# Side-chain replacements in a minibinder for a bacterial RES domain-containing protein

The target is a bacterial RES domain-containing protein.

Target sequence: MNLAGLRALLPGVAPRTNTWYRIIDARFTSEIDEIAHTVLYSWRYNPKGEFGVLYLALSADCAYRERLRQAHGRAEDLPPLCVGTFKVRLTKCLDLTSPPVCAKLGIAASRLLSTNDFSVAQSIAREARRVGFEAIVAPSAVGDDCRNLVVFKDKLLPPSRCICDPESIQSYP

Starting minibinder: LRFSDLTPDEQRAARELRRLLRAHLAAGGDDDLRDQILALGDANPRAWRVVKSEASRIIREEARKKEAAQ

Predicted complex (target, then binder):
């Protein structure tokens, strides 16, 4: 893995779409855009205790499939859920769905999808955040039709935006 | 919801939640501190909501301290 190549990939790209989705427990709808909870735990693209991220999905269905995967396919174990729509304006994204990008970094794309070892994804996120990327476009473990946008919310500078439309928040499914 | 909207008891809880969050970050992640944060936040949901809204600022401040110490 060659993380030194990350700086050469700046300024990165804009995401291909500007509308992204997040599903959250319906009890916490007012917190759908918060990152404090993510800093308490290790997630695929953030080590605990270093920084938080805002995890967005390409579609509501992709977000739901992620929650269902976390429940081991058992929809009956899921709490009531809500989905919110995020409008983004970002220019400095690291696109890890790009084979040339993965080749430049010396990473196998399969390492980004590991279910029990997040060390590669976390190392990339740490360095990408440090060198000035605003977000990562990531492959999703729930299907090749799904993507995540992993936003370093605390690193966004004007005119970049990542804003949940409060009128979009609704029960899901 | 801002800190000034909290009752005095909630403000005390919010100050303790901030302290615990900063300690968690300073330690590079600590499961005991996480559990204390969650327990205090569950008992004081408005206080925790205020501290969550401050998280980006707190994370940046703690990252600067770590960079200065290196």
């Amino acid at each position: 893995m060659n993380l030194a190549g990350l700086r050469a990939l700046l300024p990165g790209v804009a995401p291909r779409t500007n509308t992204w989705y997040r599903i959250i427990d319906a009890r916490f709808t007012s917190e759908i855009d918060e990152i404090a909870h993510t800093v308490l735990y290790s997630w695929r693209y953030n080590p605990k205790g270093e920084f938080g991220v805002l995890y967005l999905a390409l579609s509501a269905d992709c977000a739901y499939r992620e929650r269902l995967r976390q429940a081991h396919g058992r929809a009956e174990d899921l709490p009531p859920l809500c989905v919110g729509t995020f409008k983004v304006r970002l220019t400095k994204c690291l696109d890890l769905t790009s084979p040339p990008v993965c080749a430049k970094l010396g990473i196998a794309a399969s390492r980004l999808l590991s279910t029990n070892d997040f060390s590669v994804a976390q190392s990339i996120a740490r360095e990408a955040r440090r060198v000035g990327f605003e977000a990562i476009v990531a492959p999703s473990a729930v299907g090749d039709d799904c993507r995540n946008l992993v936003v370093f919310k605390d690193k966004l500078l004007p005119p970049s935006r990542c804003i949940c439309d409060p009128e979009s928040i609704q029960s899901y499914p | 919801l801002r800190f000034s909207d909290l009752t005095p008891d909630e403000q005390r809880a919010a100050r303790e939640l901030r302290r615990l969050l900063r300690a968690h970050l300073a330690a590079g992640g600590d499961d005991d501190l996480r559990d204390q944060i969650l327990a205090l936040g569950d008992a004081n949901p408005r206080a925790w909501r205020v501290v969550k809204s401050e998280a980006s600022r707190i994370i940046r401040e703690e990252a600067r301290k770590k960079e200065a110490a290196q």

Every structure and binding outcome described here is a computed prediction, not a measurement.

## Asp31Glu/Arg34Pro/Arg49Leu

In the binder's second helix, Asp31 forms a salt bridge with target Lys48, and Arg34 rests against target Leu40 and Tyr41. Arg49, in the third helix, grazes target Ser30. Relative to the starting design, these replacements make the predicted interaction much weaker.

No reliable binding arrangement emerges. Proline may disrupt the second helix, though the other replacements could also contribute.

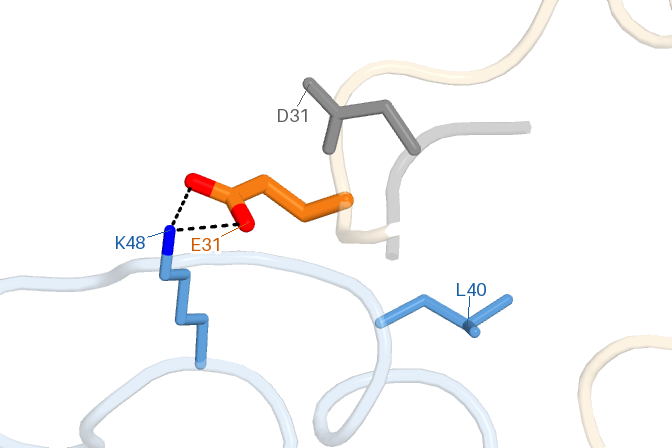
Asp31Glu beside target Leu40 and Lys48, with the old side chain gray, the new one orange and target residues blue. Throughout, dashed lines are the polar contacts of just the one model drawn; the description keeps to bonds found in a majority of the models.

## Arg34His/Lys52Ile/Ile59Lys

This variant changes Arg34 along with two third-helix residues: Lys52, which pairs with target Glu31 and touches Ala36, and Ile59, which lies against target Ile35 and Val39. The binder is expected to bind far less tightly.

It cannot be placed on the target with confidence. One plausible cost is putting charged lysine against a hydrophobic patch.

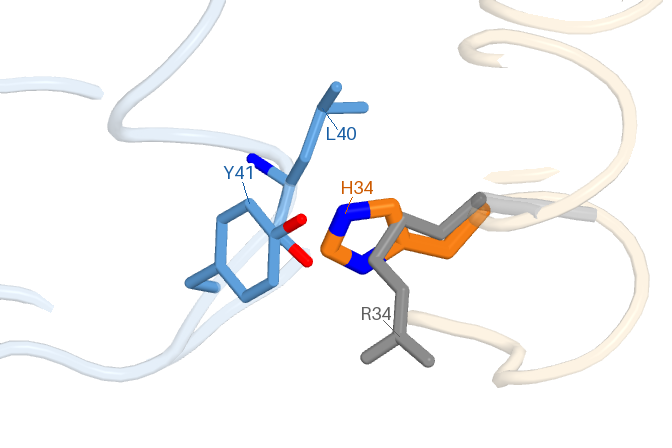
Arg34His, overlaid on the earlier design's pose, near target Leu40 and Tyr41.

## Leu21Ile/His24Ile/Gly28Tyr

In the first helix, Leu21 brushes target Val39 and Leu40, while His24 hydrogen-bonds to the target's Val39 backbone and contacts Leu40 and Gly49. Gly28, in the following loop, skims target Lys48 and Gly49. The variant probably binds much less strongly.

The modelled complex is too uncertain to explain why, and the starting design remains the current lead.

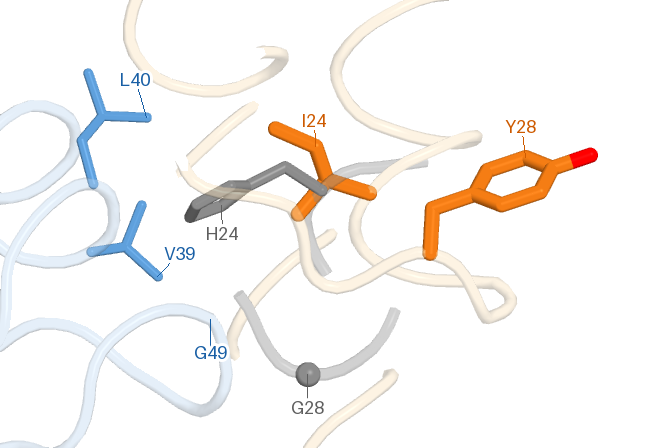
His24Ile and Gly28Tyr, overlaid on the earlier design's pose, near target Val39, Leu40 and Gly49.

## His24Phe

Here only His24 changes, giving up the side chain that hydrogen-bonds to target Val39. The variant's predicted grip on the target tightens, and it becomes the current lead.

Phe24 lies against target Leu40, Lys48 and Gly49. The binder's Gly29 backbone gains a hydrogen bond to that lysine, although binder Arg34 now sits near its like charge, and binder Ile37 and Leu38 ease away from Leu40. A nonpolar ring apparently suits this surface better than polar histidine.

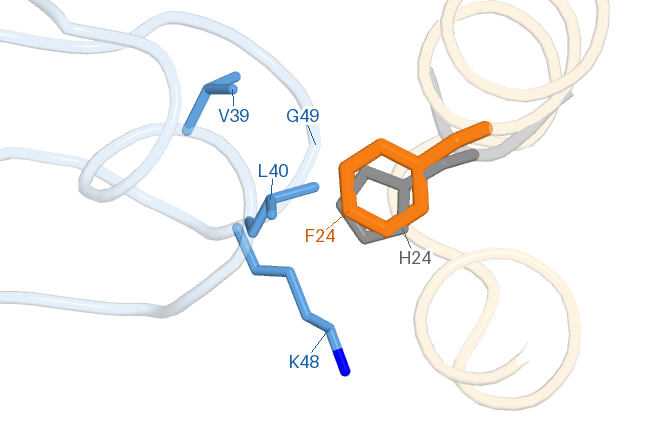
His24Phe with target Val39, Leu40, Lys48 and Gly49.

## Phe24Tyr/Arg60Asp/Glu67Pro

The new ring gains a hydroxyl, and two third-helix residues change: Arg60, which hydrogen-bonds to the backbone of target Asp154, and Glu67, which has no lasting contact. This binder is a weaker predicted hit than the current lead.

Tyr24 hydrogen-bonds to the target backbone at Val39, Leu40 and Gly49, but Asp60 loses the link to Asp154. That loss, the cost of burying a hydroxyl or a helical proline could outweigh the new bonds.

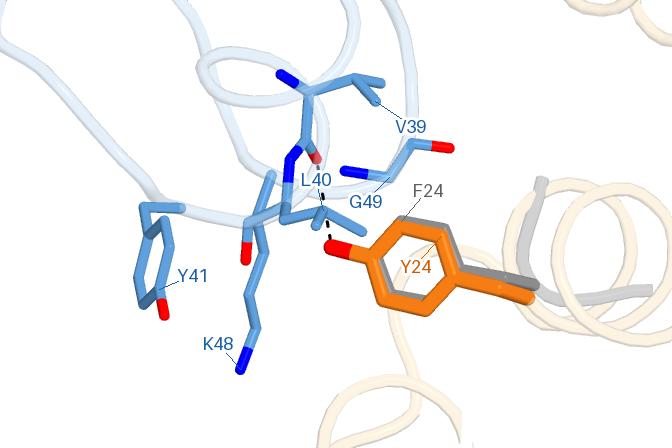
Phe24Tyr with target Val39, Leu40, Tyr41, Lys48 and Gly49.

## Gly29Ser/Arg49Ala/Ala63Gly

Loop residue Gly29 hydrogen-bonds through its backbone to target Lys48. In the third helix, Arg49 grazes target Ser30 and Glu31, and Ala63 has no steady partner. Relative to the current lead, the replacements seem to disfavor complex formation in the prediction.

Ser29 touches Lys48 without the hydrogen bond, and Ala49 loses touch with the target. The loop may need glycine's flexibility, while glycine at 63 may destabilize its helix.

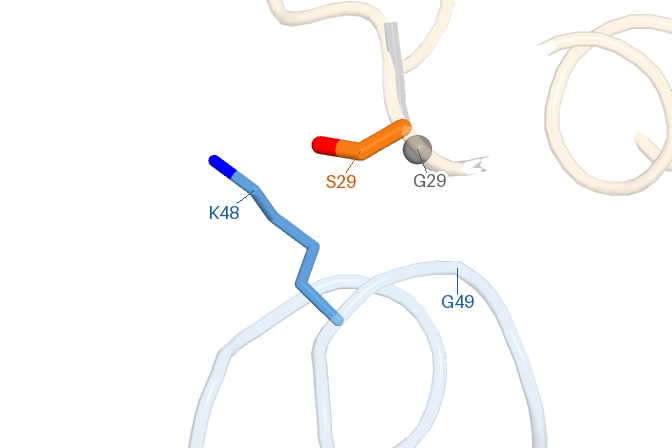
Gly29Ser with target Lys48 and Gly49.

## Leu38Ile/Lys52Ala/Ser56Pro

Second-helix Leu38 lightly touches target Leu40 and Tyr41. In the third helix, Lys52 holds its salt bridge to target Glu31, and Ser56 meets target Asp154. Together, the replacements make the predicted interaction stronger, and all three join the current lead.

Ile38 and Ala52 make only glancing contacts, but Pro56 reaches target Ile35 as well as Asp154. Binder Ile37 settles onto target Leu40, and binder Trp48 onto target Ala36. Better nonpolar packing may more than repay the lost salt bridge.

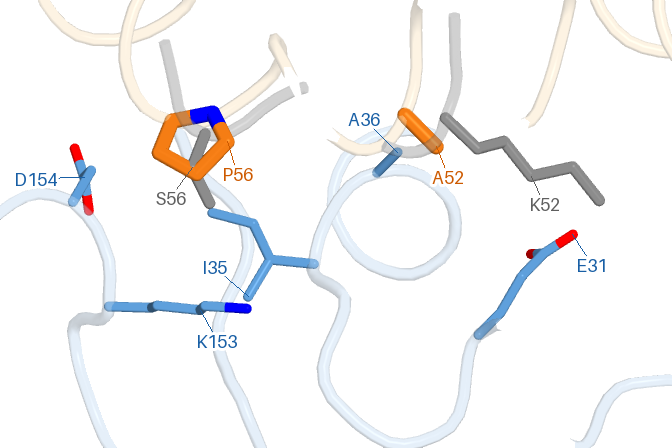
Lys52Ala and Ser56Pro with target Glu31, Ile35, Ala36, Lys153 and Asp154.

## Phe24Leu

Phe24 now spans target Val39, Leu40, Lys48 and Gly49. With leucine in its place, the binder is expected to bind less tightly.

Leu24 keeps only Leu40, and binder Gly29 loses its hydrogen bond to Lys48. Hydrophobicity alone seems insufficient without the ring's broad face.

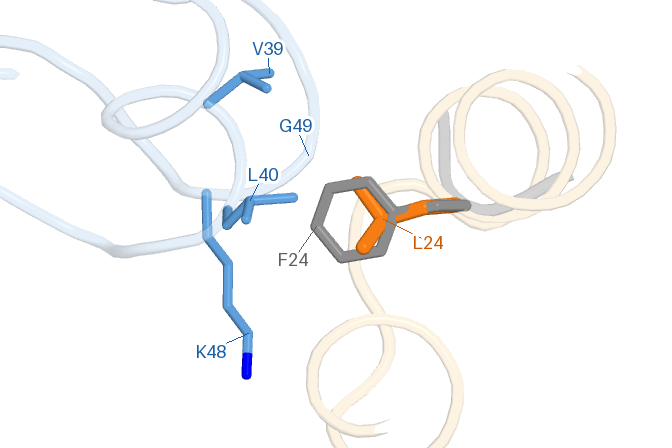
Phe24Leu with target Val39, Leu40, Lys48 and Gly49.

## Ala26Arg

Ala26, in the first helix, makes no consistent contact with the target. The Ala26Arg variant is predicted to bind about as strongly as the current lead, and is not carried forward.

Arginine finds no partner either, which likely explains why its size and charge matter so little.

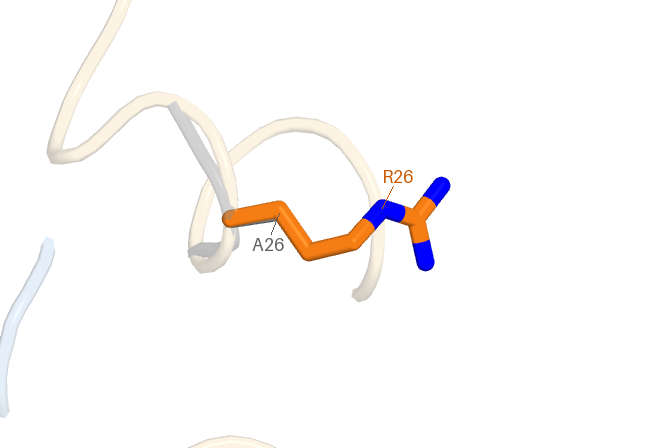
Ala26Arg, with no target residue close enough to draw.

## Gly28Ser

Gly28 sits in the binder's loop, just within reach of target Lys48 and Gly49. With serine there, the modelled grip loosens sharply.

No dependable pose is found, so contacts cannot explain the loss. Glycine allows backbone angles that strain other residues, and this turn may rely on them.

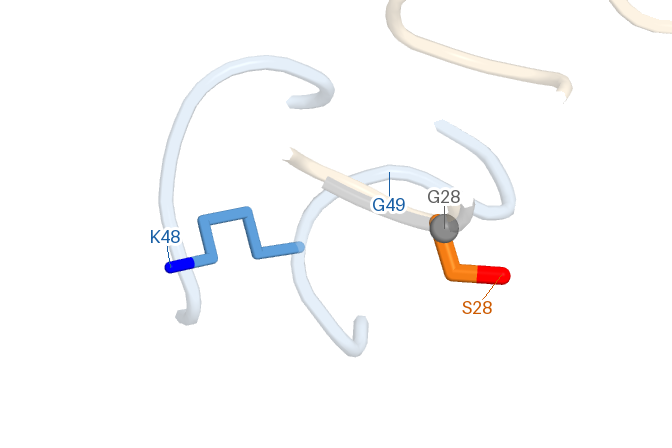
Gly28Ser, overlaid on the earlier design's pose, near target Lys48 and Gly49.

## Ile38Leu/Arg49Ser/Ala55Phe

Ile38 skims target Leu40 and Tyr41, Arg49 brushes target Ser30, and third-helix Ala55 sits against target Ala36. This binder is a far weaker predicted hit than the current lead.

Its position on the target is unresolved. Since earlier leads accommodate Leu38, crowding by bulky Phe55 is a likelier cause, though no variant isolates it.

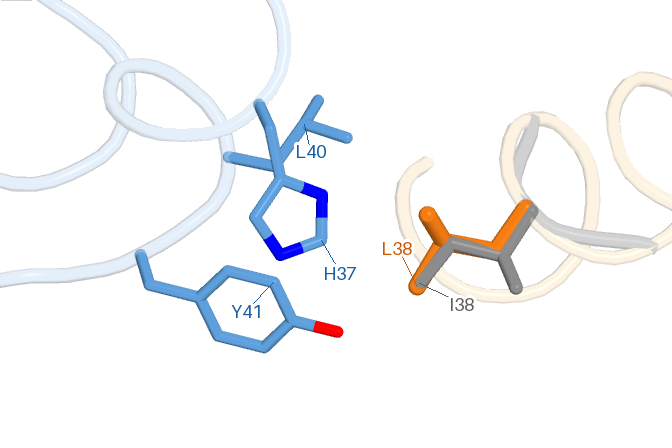
Ile38Leu, overlaid on the earlier design's pose, near target His37, Leu40 and Tyr41.

## Ala52Lys

Ala52, in faint contact with target Glu34 and Ala36, reverts to lysine. In the prediction, this seems to disfavor complex formation.

The salt bridge to target Glu31 returns, yet apparently fails to pay for confining a long, charged side chain. This single replacement shows that alanine is preferred to lysine in the current lead.

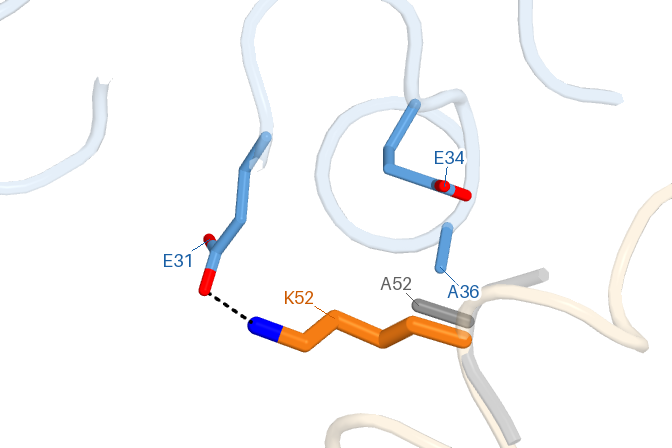
Ala52Lys with target Glu31, Glu34 and Ala36.

## Phe24Ile/Asp31Leu/Lys66Ile

Phe24 and Asp31 both engage target Lys48, by packing and by charge respectively, while third-helix Lys66 has no stable contact. Replacing all three makes the computed interaction much weaker.

The prediction settles on no convincing complex. Removing both the ring and the negative charge plausibly undoes the hold around Lys48.

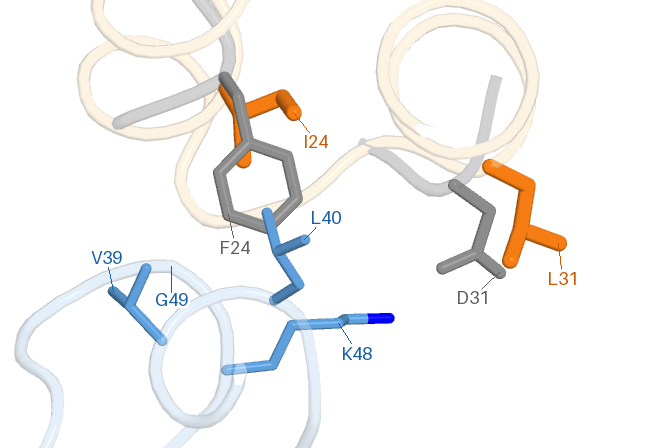
Phe24Ile and Asp31Leu, overlaid on the earlier design's pose, near target Val39, Leu40, Lys48 and Gly49.

## Ala27Asn/Val51Phe

Neither Ala27 in the first helix nor Val51 in the third steadily touches the target. With both replaced, the binder is expected to bind more tightly, and it becomes the current lead.

Asn27 remains unengaged, and binder Phe51 only grazes target Ala36. Elsewhere, binder Leu25, Ile38 and Ala52 gain packing against target Glu50, Leu40 and Glu34 respectively, while Phe24 leaves target Val39. The benefit may be an indirect adjustment of fit, and neither replacement can claim it alone.

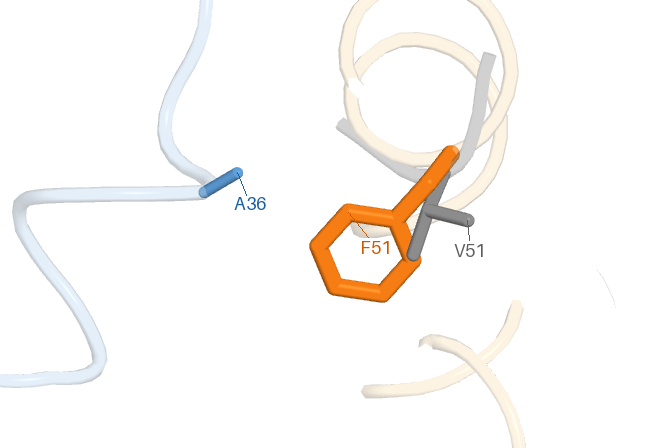
Val51Phe with target Ala36.

## Asp31Val/Glu67Ala

Asp31 supplies the salt bridge to target Lys48, and Glu67 now just reaches target Arg130. This variant's predicted grip loosens greatly.

Val31 scarcely meets Lys48, and Ala67 has no steady contact. New packing by binder Arg49 and Arg60 does not compensate. The lost salt bridge is the likeliest cause, although Glu67Ala may contribute.

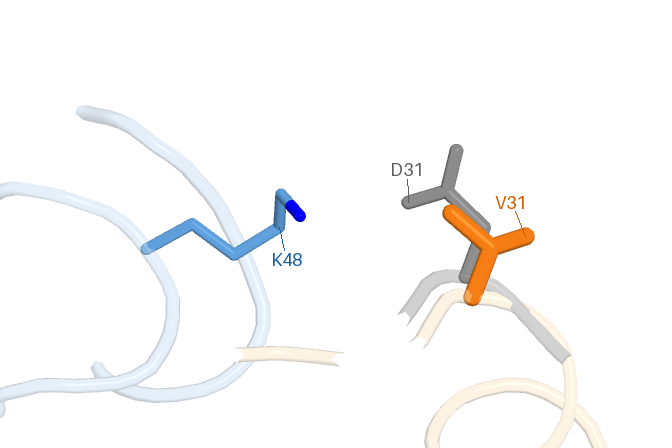
Asp31Val with target Lys48.

## Phe24Ala

This replacement removes the ring lying across target Leu40, Lys48 and Gly49. The variant is predicted to bind far less strongly.

Ala24 merely brushes Gly49, and binder Leu25 loses its packing there too. As with leucine, covering less of this surface appears costly.

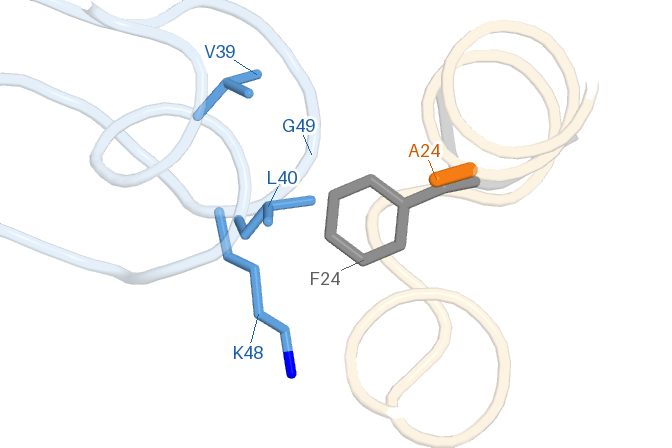
Phe24Ala with target Val39, Leu40, Lys48 and Gly49.

## Ala52Ile/Lys66Arg

Ala52 nestles against target Glu34, and Lys66 now glances off target Gly49. This binder is a much weaker predicted hit than the current lead.

Ile52 contacts target Glu31, Glu34 and Ala36, and Arg66 hydrogen-bonds to the backbone of target Glu50. However, binder Leu25, Trp48 and Pro56 lose their respective contacts with target Glu50, Ala36 and Lys153. Bulk at 52 may upset the surrounding fit, consistent with the lysine result.

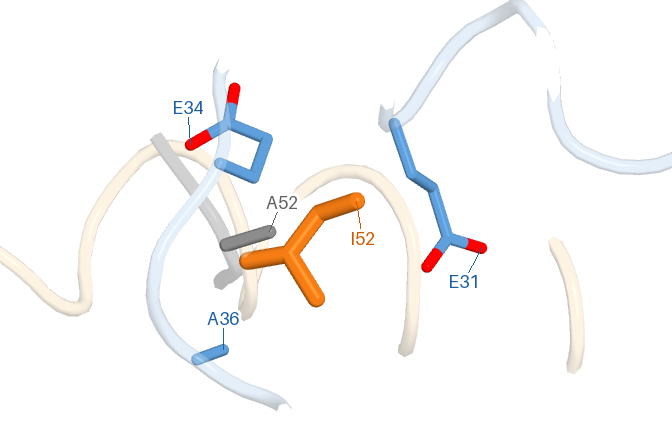
Ala52Ile with target Glu31, Glu34 and Ala36.

## Leu25Phe

First-helix Leu25 rests on target Gly49 and Glu50. Relative to the current lead, phenylalanine is predicted to disfavor complex formation.

Phe25 keeps those contacts and adds target Val39, but binder Phe24 loses target Lys48 and Pro56 loses target Lys153. The larger ring may shift how the binder sits.

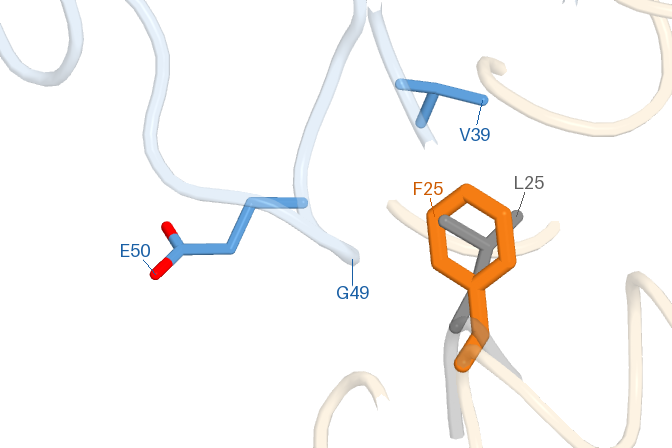
Leu25Phe with target Val39, Gly49 and Glu50.

## The resulting design

The best design overall carries His24Phe/Ala27Asn/Leu38Ile/Val51Phe/Lys52Ala/Ser56Pro. It is predicted to bind far more strongly than the start, with a confidently modelled interface.

Final sequence: LRFSDLTPDEQRAARELRRLLRAFLANGGDDDLRDQIIALGDANPRAWRVFASEAPRIIREEARKKEAAQ

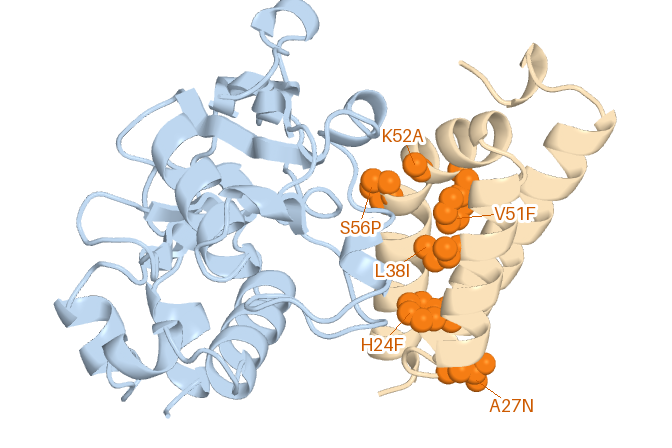
The whole final complex, with the target pale blue, the binder pale orange and side chains that differ from the start as orange spheres.

## What this target wants from a binder

Around target Leu40 and Lys48 through Glu50, the predictions favor phenylalanine at binder position 24, leucine at 25, glycines at 28 and 29, and aspartate at 31 to pair with Lys48. Binder Arg34, Ile37 and Ile38 complete the packing around Leu40.

Along target Glu34 through Ala36, they favor small alanines at binder positions 52 and 55, with nonpolar Pro56 and Ile59 against target Ile35. On either side, binder Trp48 hydrogen-bonds to target Glu31, and binder Arg60 to the backbone of target Asp154. The preferences at 24, 25, 28 and 52 are the best supported, because single replacements test them.

The predictions argue against shrinking residue 24, replacing the loop glycines, removing the charge at 31 or adding bulk at 25, 52 or 55. An extra salt bridge or hydrogen bond is no guarantee of improvement, and the fit of the whole surface appears to matter more.